Engineer: The starting design is an antibody Fv against a bacterial Mop domain-containing protein. How does it sit?

Target: MKLSARNQFQGTVTKITEGQAMAEVVVKVGQLDFVAAITEGSVKNMGLKVNDSVTVAIKATEVIIGK

Starting heavy (HC) and light (LC) chains, each numbered sequentially: VH: EVKLVESGGGLVKPGGSLKLSCTASGITSGFLVGSWVRQIPEKRLEWVASINRRGSSKYPDSVKGRFTISRDNVRNILYLQMSSLRSEDTALYYCARGLMFMYWGQGTLVTVSS VL: DIVMTQAAFSNPVTLGTSASISCRSTKSLVDKNGVTFLYWYLQKPGQSPQLLIYQLSNRFSGVPDRFSSSGSGTDFTLRISRVEAEDVGVYYCAQNIELPLTFGGGTKLEIK

Predicted starting complex, target first:
């Protein structure tokens, strides 16, 4: 399936900085940090917290975070 | 399709400086994670630098203090400023994009020689 | 630093048979969450490296399923079933559980 061909790196949330409409989520993947911007609704719907184990899903040009 | 093209390599004397550039195409978000990796032909690969979206950078001790990674995400360009170059810095320098070097350029050769 | 060790050459293989490439690390690559931070790259003749496997056993986009990888915390194996001529090149393992990020010395796959 084309969605299953997305690259999915495991990481740990180390920081969440919430704004009014958007949040910035820092995900540590080994010794490299990935910084994602997602909606506040997504953070709330996923129940995303610091220290959560998460999946960083990546298409060729975009990044998607899933839990 | 992501395509990375390095430039700026060349011959430089020990103690000199050189700035490498890497242009990415096929993306609109710039270098969210950018890296440089070097290789002496048919020899070991060595990680040189990485930078995240916030501009936080990491280096091995072999180049720390002499090399600076930076980026322009609007123009989709990744840079490596090299100074105090030594003969052991001679290598093919690859630009890489993504978590743990997902995409690689073709490399630009840096030769440090008297 | 974590040293990643590979033999410089694999045993030569006949096209269509299986090959295995080994990698050892001087320290466990498994983190507190059970994730193994081992990666495999292929450098074909005259080309730059390309990612094959990330985090022990996950194939990167476009990598055929005849490539697989497994291992323990310090001993890892890349397996190539039904080796094809396009698989010729040098295979590198790498880790990112500890800085500096390090690569193995590479293992050249040879066809009989």
């Amino acid at each position: 399936m084309k969605l299953s061909a997305r690259n999915q790196f495991q990481g740990t949330v180390t920081k969440i900085t919430e704004g009014q409409a958007m949040a910035e989520v820092v995900v540590k993947v080994g010794q490299l940090d990935f910084v994602a911007a997602i909606t506040e609704g997504s953070v709330k719907n996923m129940g995303l917290k610091v220290n959560d184990s998460v999946t960083v899903a990546i298409k060729a040009t975009e990044v998607i975070i899933g839990k | 399709e992501v395509k990375l093209v390095e430039s700026g390599g060349g011959l430089v004397k020990p103690g000199g400086s050189l700035k490498l550039s890497c242009t990415a195409s096929g993306i609109t978000s710039g270098f969210l994670v950018g890296s440089w990796v070097r290789q002496i032909p048919e020899k070991r690969l060595e990680w040189v630098a990485s930078i995240n979206r916030r501009g936080s950078s990491k280096y091995p001790d072999s180049v720390k203090g002499r090399f600076t990674i930076s980026r322009d995400n609007v123009r989709n360009i990744l840079y490596l400023q090299m100074s105090s170059l030594r003969s052991e810095d001679t290598a093919l320098y690859y630009c890489a994009r993504g978590l743990m070097f997902m995409y690689w350029g073709q490399g630009t050769l840096v030769t440090v020689s008297s | 630093d974590i040293v990643m060790t590979q033999a410089a050459f694999s045993n030569p293989v006949t096209l269509g048979t299986s090959a295995s490439i080994s990698c050892r690390s001087t320290k466990s690559l498994v983190d507190k969450n059970g994730v193994t931070f081992l990666y495999w790259y292929l450098q074909k003749p005259g080309q730059s490296p390309q990612l094959l496997i990330y985090q022990l056993s996950n194939r990167f986009s476009g990598v055929p399923d005849r490539f697989s990888s497994s291992g323990s915390g310090t001993d890892f194996t890349l397996r190539i079933s039904r080796v094809e001529a396009e698989d010729v090149g040098v295979y590198y393992c790498a880790q990112n559980i500890e800085l500096p990020l390090t690569f193995g010395g590479g293992t050249k796959l040879e066809i009989k």

Analyst: It lies mostly across target strands. HC L99 and M102 in CDR-H3 cover a hydrophobic patch around target F9 and I58, while HC R54 pairs with target E24. The LC hydrogen-bonds to the target backbone at Q8, Q10, V29 and Q31. All structures and binding effects here are computed, not measured.

Engineer: What does HC S29→H + HC L32→M + HC N52→Y + LC N96→F do?

Analyst: It is predicted to impair binding severely. The mutant cannot be placed reliably, so its contacts are unknown. In the baseline, HC L32 meets target F34, HC N52 meets target D33 and V35, and LC N96 in CDR-L3 hydrogen-bonds to the target V29 backbone. Phenylalanine has no polar group for that bond, but any of the changes could be responsible.

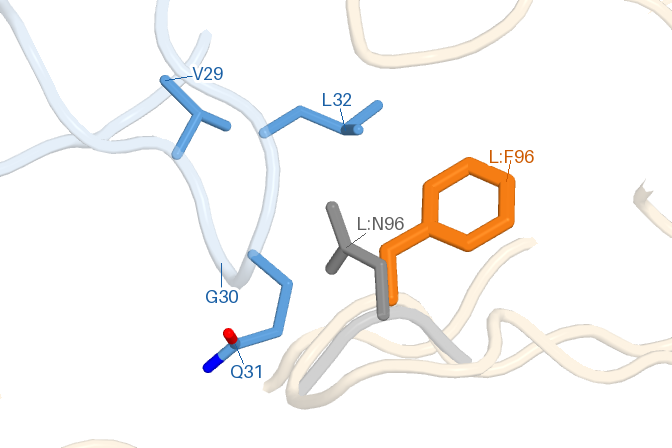
LC N96→F overlaid on the baseline pose near target V29 to L32, with the old side chain gray, the new one orange and target residues blue. Throughout, dashed lines are the polar contacts of just the one model drawn; only those that persist from model to model count as bonds in the text.

Engineer: And LC N33→F + LC F37→I + LC N96→H?

Analyst: This is predicted to be strongly deleterious, with no dependable pose. In CDR-L1, baseline N33 hydrogen-bonds to target T12 and S53, and F37 rests against target V29 and G30. Losing a polar partner and a broad ring together may be costly.

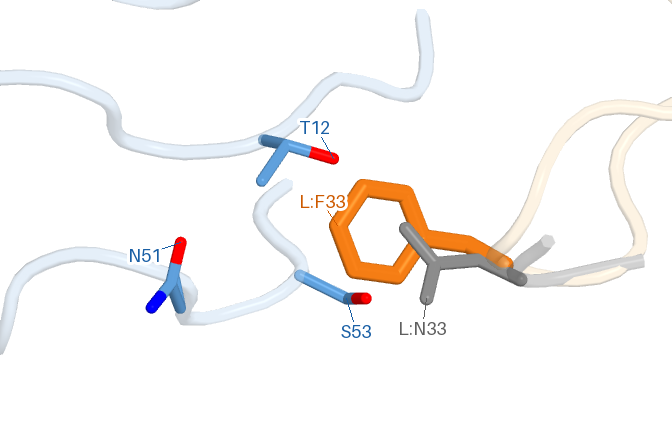
LC N33→F overlaid on the baseline pose near target T12, N51 and S53.

Engineer: How about HC R53→Y + LC N96→D + LC E98→A?

Analyst: The combination is predicted to impair binding greatly, and its placement is uncertain. Baseline HC R53 lies against target V35, and LC E98 only grazes target Q31. Aspartate at LC 96 cannot donate a side-chain hydrogen bond, though that may not be the cause.

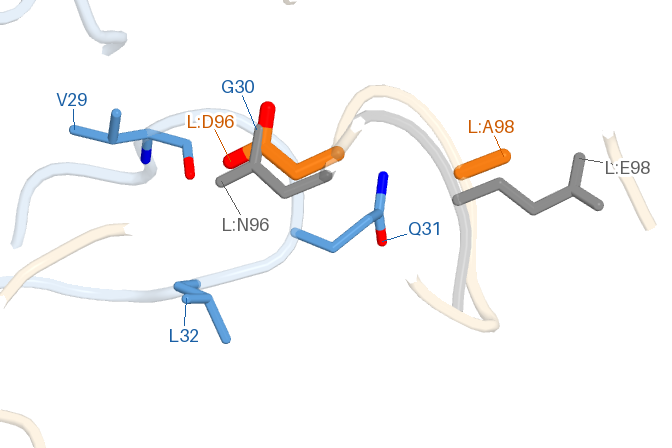
LC N96→D + LC E98→A beside target V29 to L32.

Engineer: What about HC N52→R + LC N33→L?

Analyst: The pair is predicted to be highly deleterious, again without a trustworthy pose. Leucine cannot make LC N33's hydrogen bonds, and arginine may be too long for HC N52's place in CDR-H2, despite the acidic target D33 nearby.

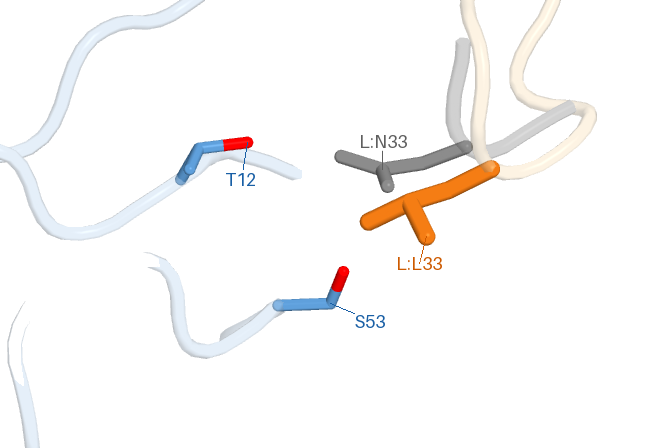
LC N33→L overlaid on the baseline pose near target T12 and S53.

Engineer: What follows from HC T28→D + HC V33→P + HC R53→Y + LC E98→G?

Analyst: This mutant is predicted to improve binding and becomes the baseline. In CDR-H1, T28 has no stable contact, whereas D28 touches target T61 and makes a backbone hydrogen bond with target A60. HC P33 gives up valine's contact with target F34, HC Y53 keeps target V35, and LC 98 stays peripheral. HC F31, L32 and N52 also gain contacts, so CDR-H1 and its neighbours may be seated better.

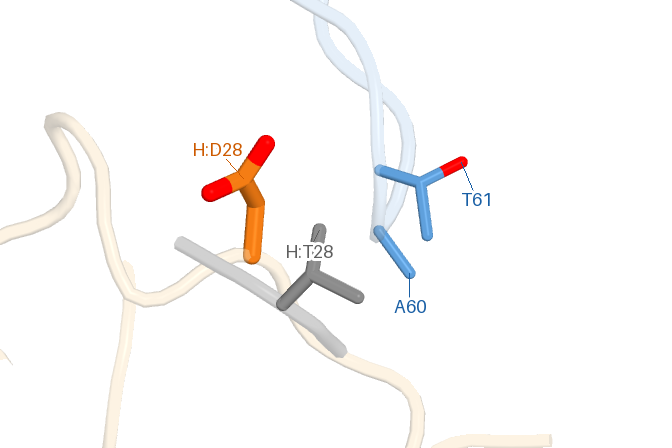
HC T28→D near target A60 and T61, with the old binder overlaid on the new pose.

Engineer: From there, HC D28→T + HC F31→S + LC N96→D?

Analyst: That is predicted to be neutral, so the baseline stays. HC T28 largely lets go of target A60 and T61. HC S31 loses target A37 but adds a hydrogen bond to the target V35 backbone, perhaps compensating. LC D96 loses the bond to target V29 while keeping its backbone bond with target Q31, so asparagine is dispensable in this setting.

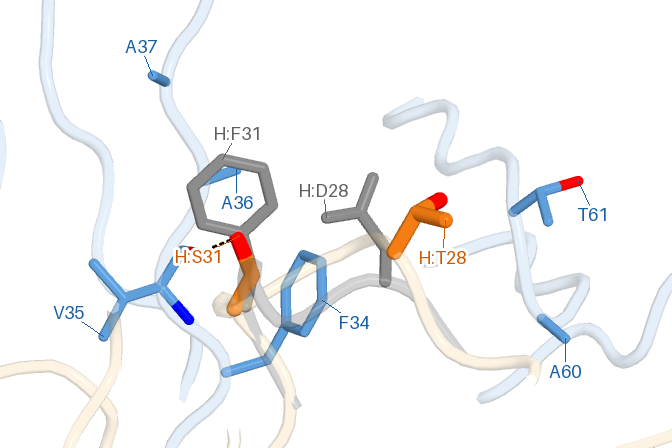
HC F31→S + HC D28→T beside target F34 to A37, A60 and T61.

Engineer: And HC F31→M + HC Y103→H + LC G98→P?

Analyst: These changes are predicted to impair binding badly, leaving the pose unresolved. Baseline HC F31 lies along target F34, V35 and A37, while the other two positions hardly reach the target. Proline might distort CDR-L3, but the contacts do not settle it.

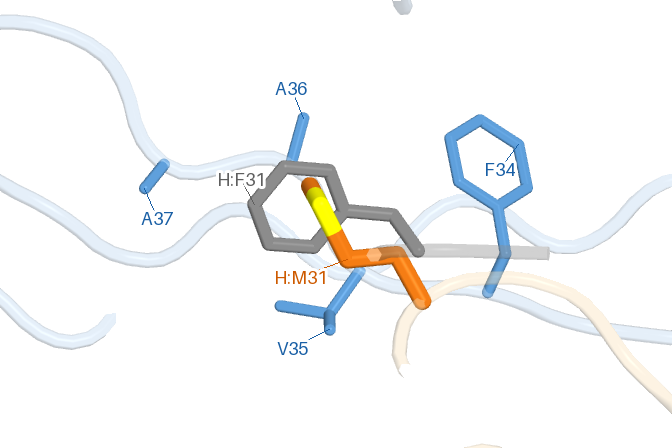
HC F31→M beside target F34 to A37.

Engineer: What happens with HC F31→R + HC G34→A + LC G98→A?

Analyst: This set is predicted to be beneficial and is carried forward. HC R31 still lies along target F34, V35 and A37, and now forms a salt bridge with target E24 and a side-chain hydrogen bond to the target V35 backbone. A long stem with a charged tip suits this mixed surface. Neither alanine adds a contact, though both could stiffen the binder.

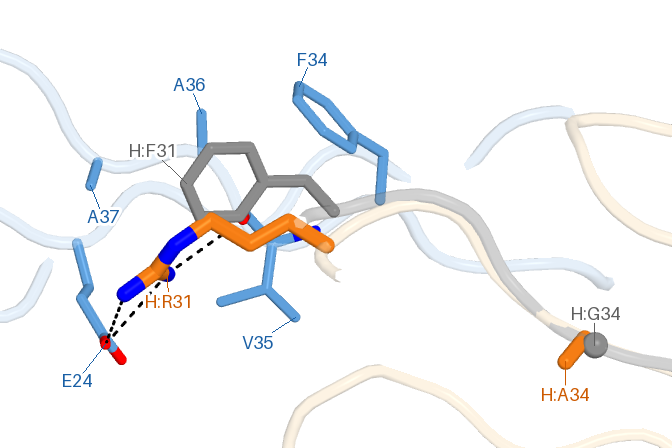
HC F31→R + HC G34→A beside target E24 and F34 to A37.

Engineer: Then HC R31→F + HC P33→V + HC Y53→K?

Analyst: The mutant is predicted to be strongly deleterious. HC F31 loses the salt bridge and shifts off the strand, just brushing target I58 to A60. HC V33 keeps target L32 but loses D33, while HC K53 still meets target V35. HC F31 and V33 both occur in the starting design, so context evidently matters.

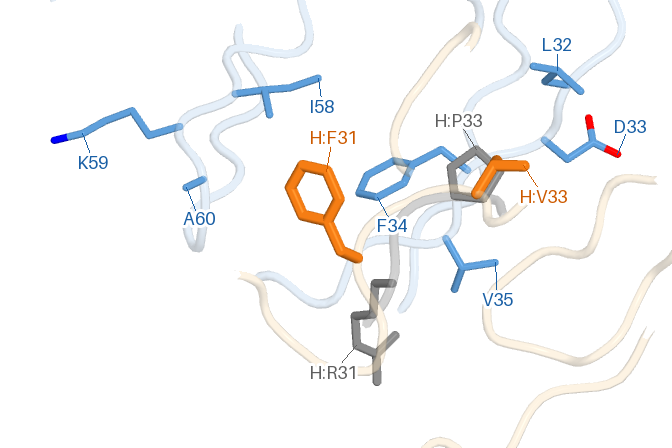
HC R31→F + HC P33→V near target L32 to V35 and I58 to A60.

Engineer: How does LC Y54→W + LC N96→M + LC L101→I fare?

Analyst: It is predicted to impair binding sharply, and no reliable pose emerges. Baseline LC Y54, a framework residue, spans target N7 to F9 and hydrogen-bonds to the Q8 backbone. Tryptophan is bulkier and lacks its hydroxyl. LC N96's polar tip also goes, and LC L101, against target L32, changes shape, so the cause is unclear.

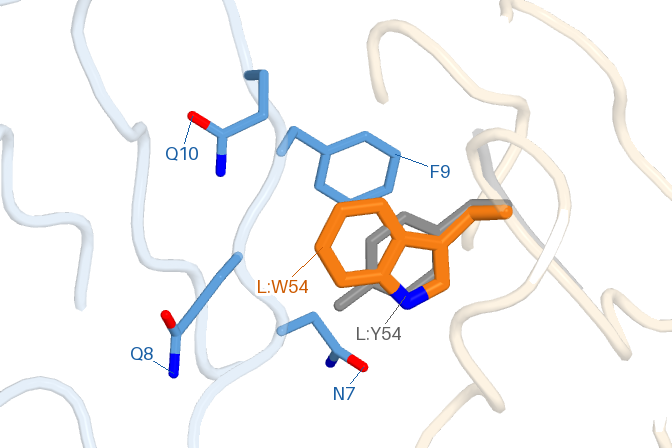
LC Y54→W overlaid on the baseline pose near target N7 to Q10.

Engineer: What of HC R31→T + HC N52→W + HC L99→F?

Analyst: That is predicted to be very deleterious. HC T31 is too short to reach target E24, and HC W52 trades target V35 for L32. HC F99 gains target L32 but loses V56 and I58, suggesting that leucine fits this patch better.

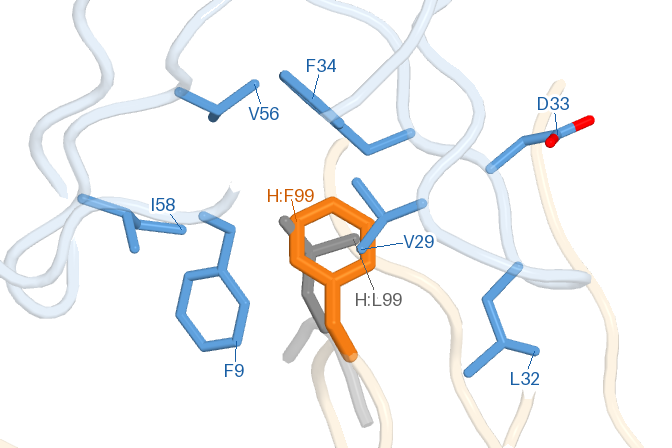
HC L99→F among target F9, V29, L32, F34, V56 and I58.

Engineer: And HC L32→I + HC M100→I + LC Y54→V + LC I97→S?

Analyst: Together they are predicted to impair binding. LC V54 retains only target F9 and loses the hydrogen bond. HC I32 loses target F34, and neighbouring HC R31 loses its salt bridge and hydrogen bond, perhaps because the loop shifts. HC 100 remains marginal, and LC S97 keeps the backbone bond to target Q31.

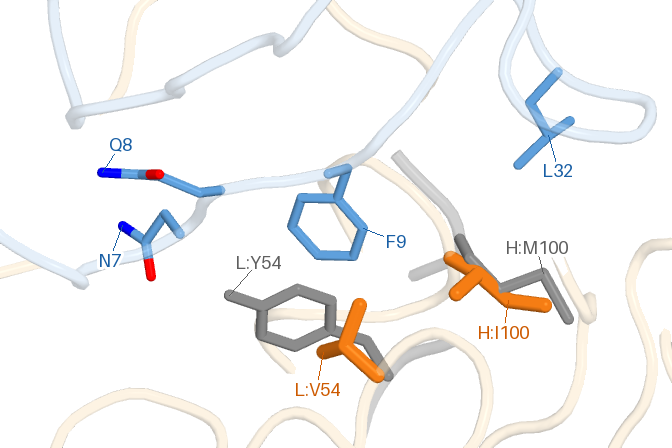
LC Y54→V + HC M100→I near target N7 to F9 and L32.

Engineer: What does HC D28→P + LC F60→R do?

Analyst: The pair is predicted to improve binding, making it the baseline. HC D28 touches target T61, whereas P28 nestles against target I58, K59, A60 and E62, and HC S29 reaches target V63. The rigid ring plausibly holds CDR-H1 against this surface. In CDR-L2, R60 mostly gives up target N7, which HC M102 now contacts. Proline looks the likelier contributor, though it is not tested alone.

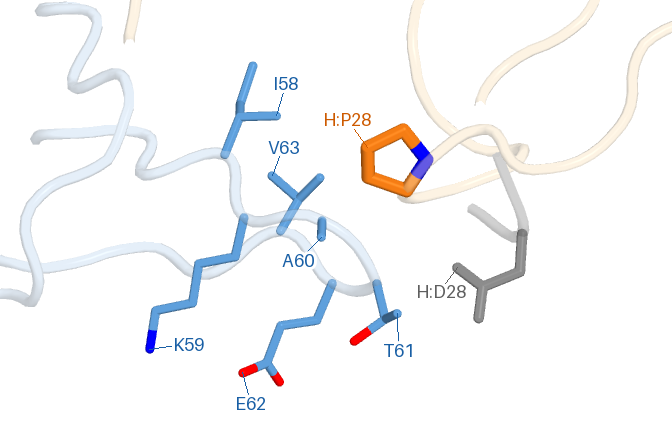
HC D28→P near target I58 to V63, with the old binder overlaid on the new pose.

Engineer: How about HC P28→G + HC K58→A?

Analyst: This is predicted to be deleterious. Flexible HC G28 only skims target A60 and T61, and HC S29 loses target V63. HC A58 cannot make lysine's hydrogen bond to the target Q31 backbone. Either loss could matter.

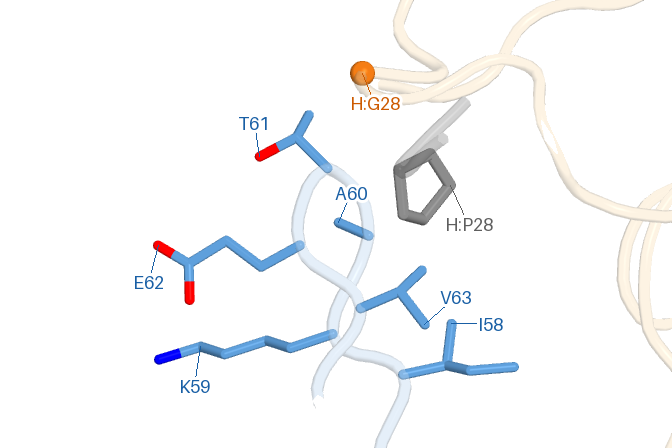
HC P28→G near target I58 to V63.

Engineer: And HC P33→Y + HC Y53→D?

Analyst: The mutant is predicted to impair binding heavily, with no credible placement. Tyrosine may crowd target L32 and D33 where proline fits, and aspartate is probably a poor partner for nonpolar target V35.

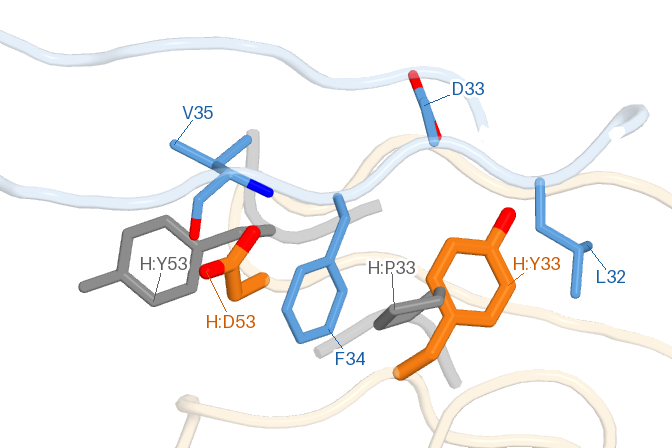
HC P33→Y + HC Y53→D beside target L32 to V35.

Engineer: Which design comes out best overall?

Analyst: The one carrying HC T28→P + HC F31→R + HC V33→P + HC G34→A + HC R53→Y + LC F60→R + LC E98→A. It is predicted to bind far better than the start, with a confidently modelled interface.

Final sequences: VH: EVKLVESGGGLVKPGGSLKLSCTASGIPSGRLPASWVRQIPEKRLEWVASINYRGSSKYPDSVKGRFTISRDNVRNILYLQMSSLRSEDTALYYCARGLMFMYWGQGTLVTVSS VL: DIVMTQAAFSNPVTLGTSASISCRSTKSLVDKNGVTFLYWYLQKPGQSPQLLIYQLSNRRSGVPDRFSSSGSGTDFTLRISRVEAEDVGVYYCAQNIALPLTFGGGTKLEIK

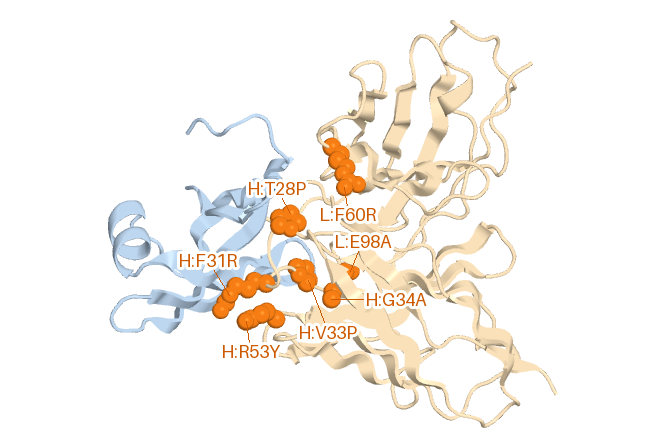
The whole final complex, with the target pale blue, the binder pale orange and side chains differing from the start as orange spheres.

Engineer: What does this target want from a binder?

Analyst: The predictions favor flexible hydrophobic side chains, HC L99 and M102, over the patch formed by target F9, V29, V56 and I58. They favor compact, rigid HC P28 against target I58 to E62, and arginines at HC 31 and 54 facing target E24. HC L32, P33 and Y53 cover target L32 to V35. Around these, the best design keeps hydrogen bonds from HC N52 and K58 and LC N33, Y54, Q55 and N96, many to exposed target backbone.

The predictions disfavor mutants with bulk at HC 33, 52 or 99, hydrophobic residues at LC 33 or 96, or a replacement for LC Y54. Since every mutant combines changes, these preferences for individual positions remain inferences.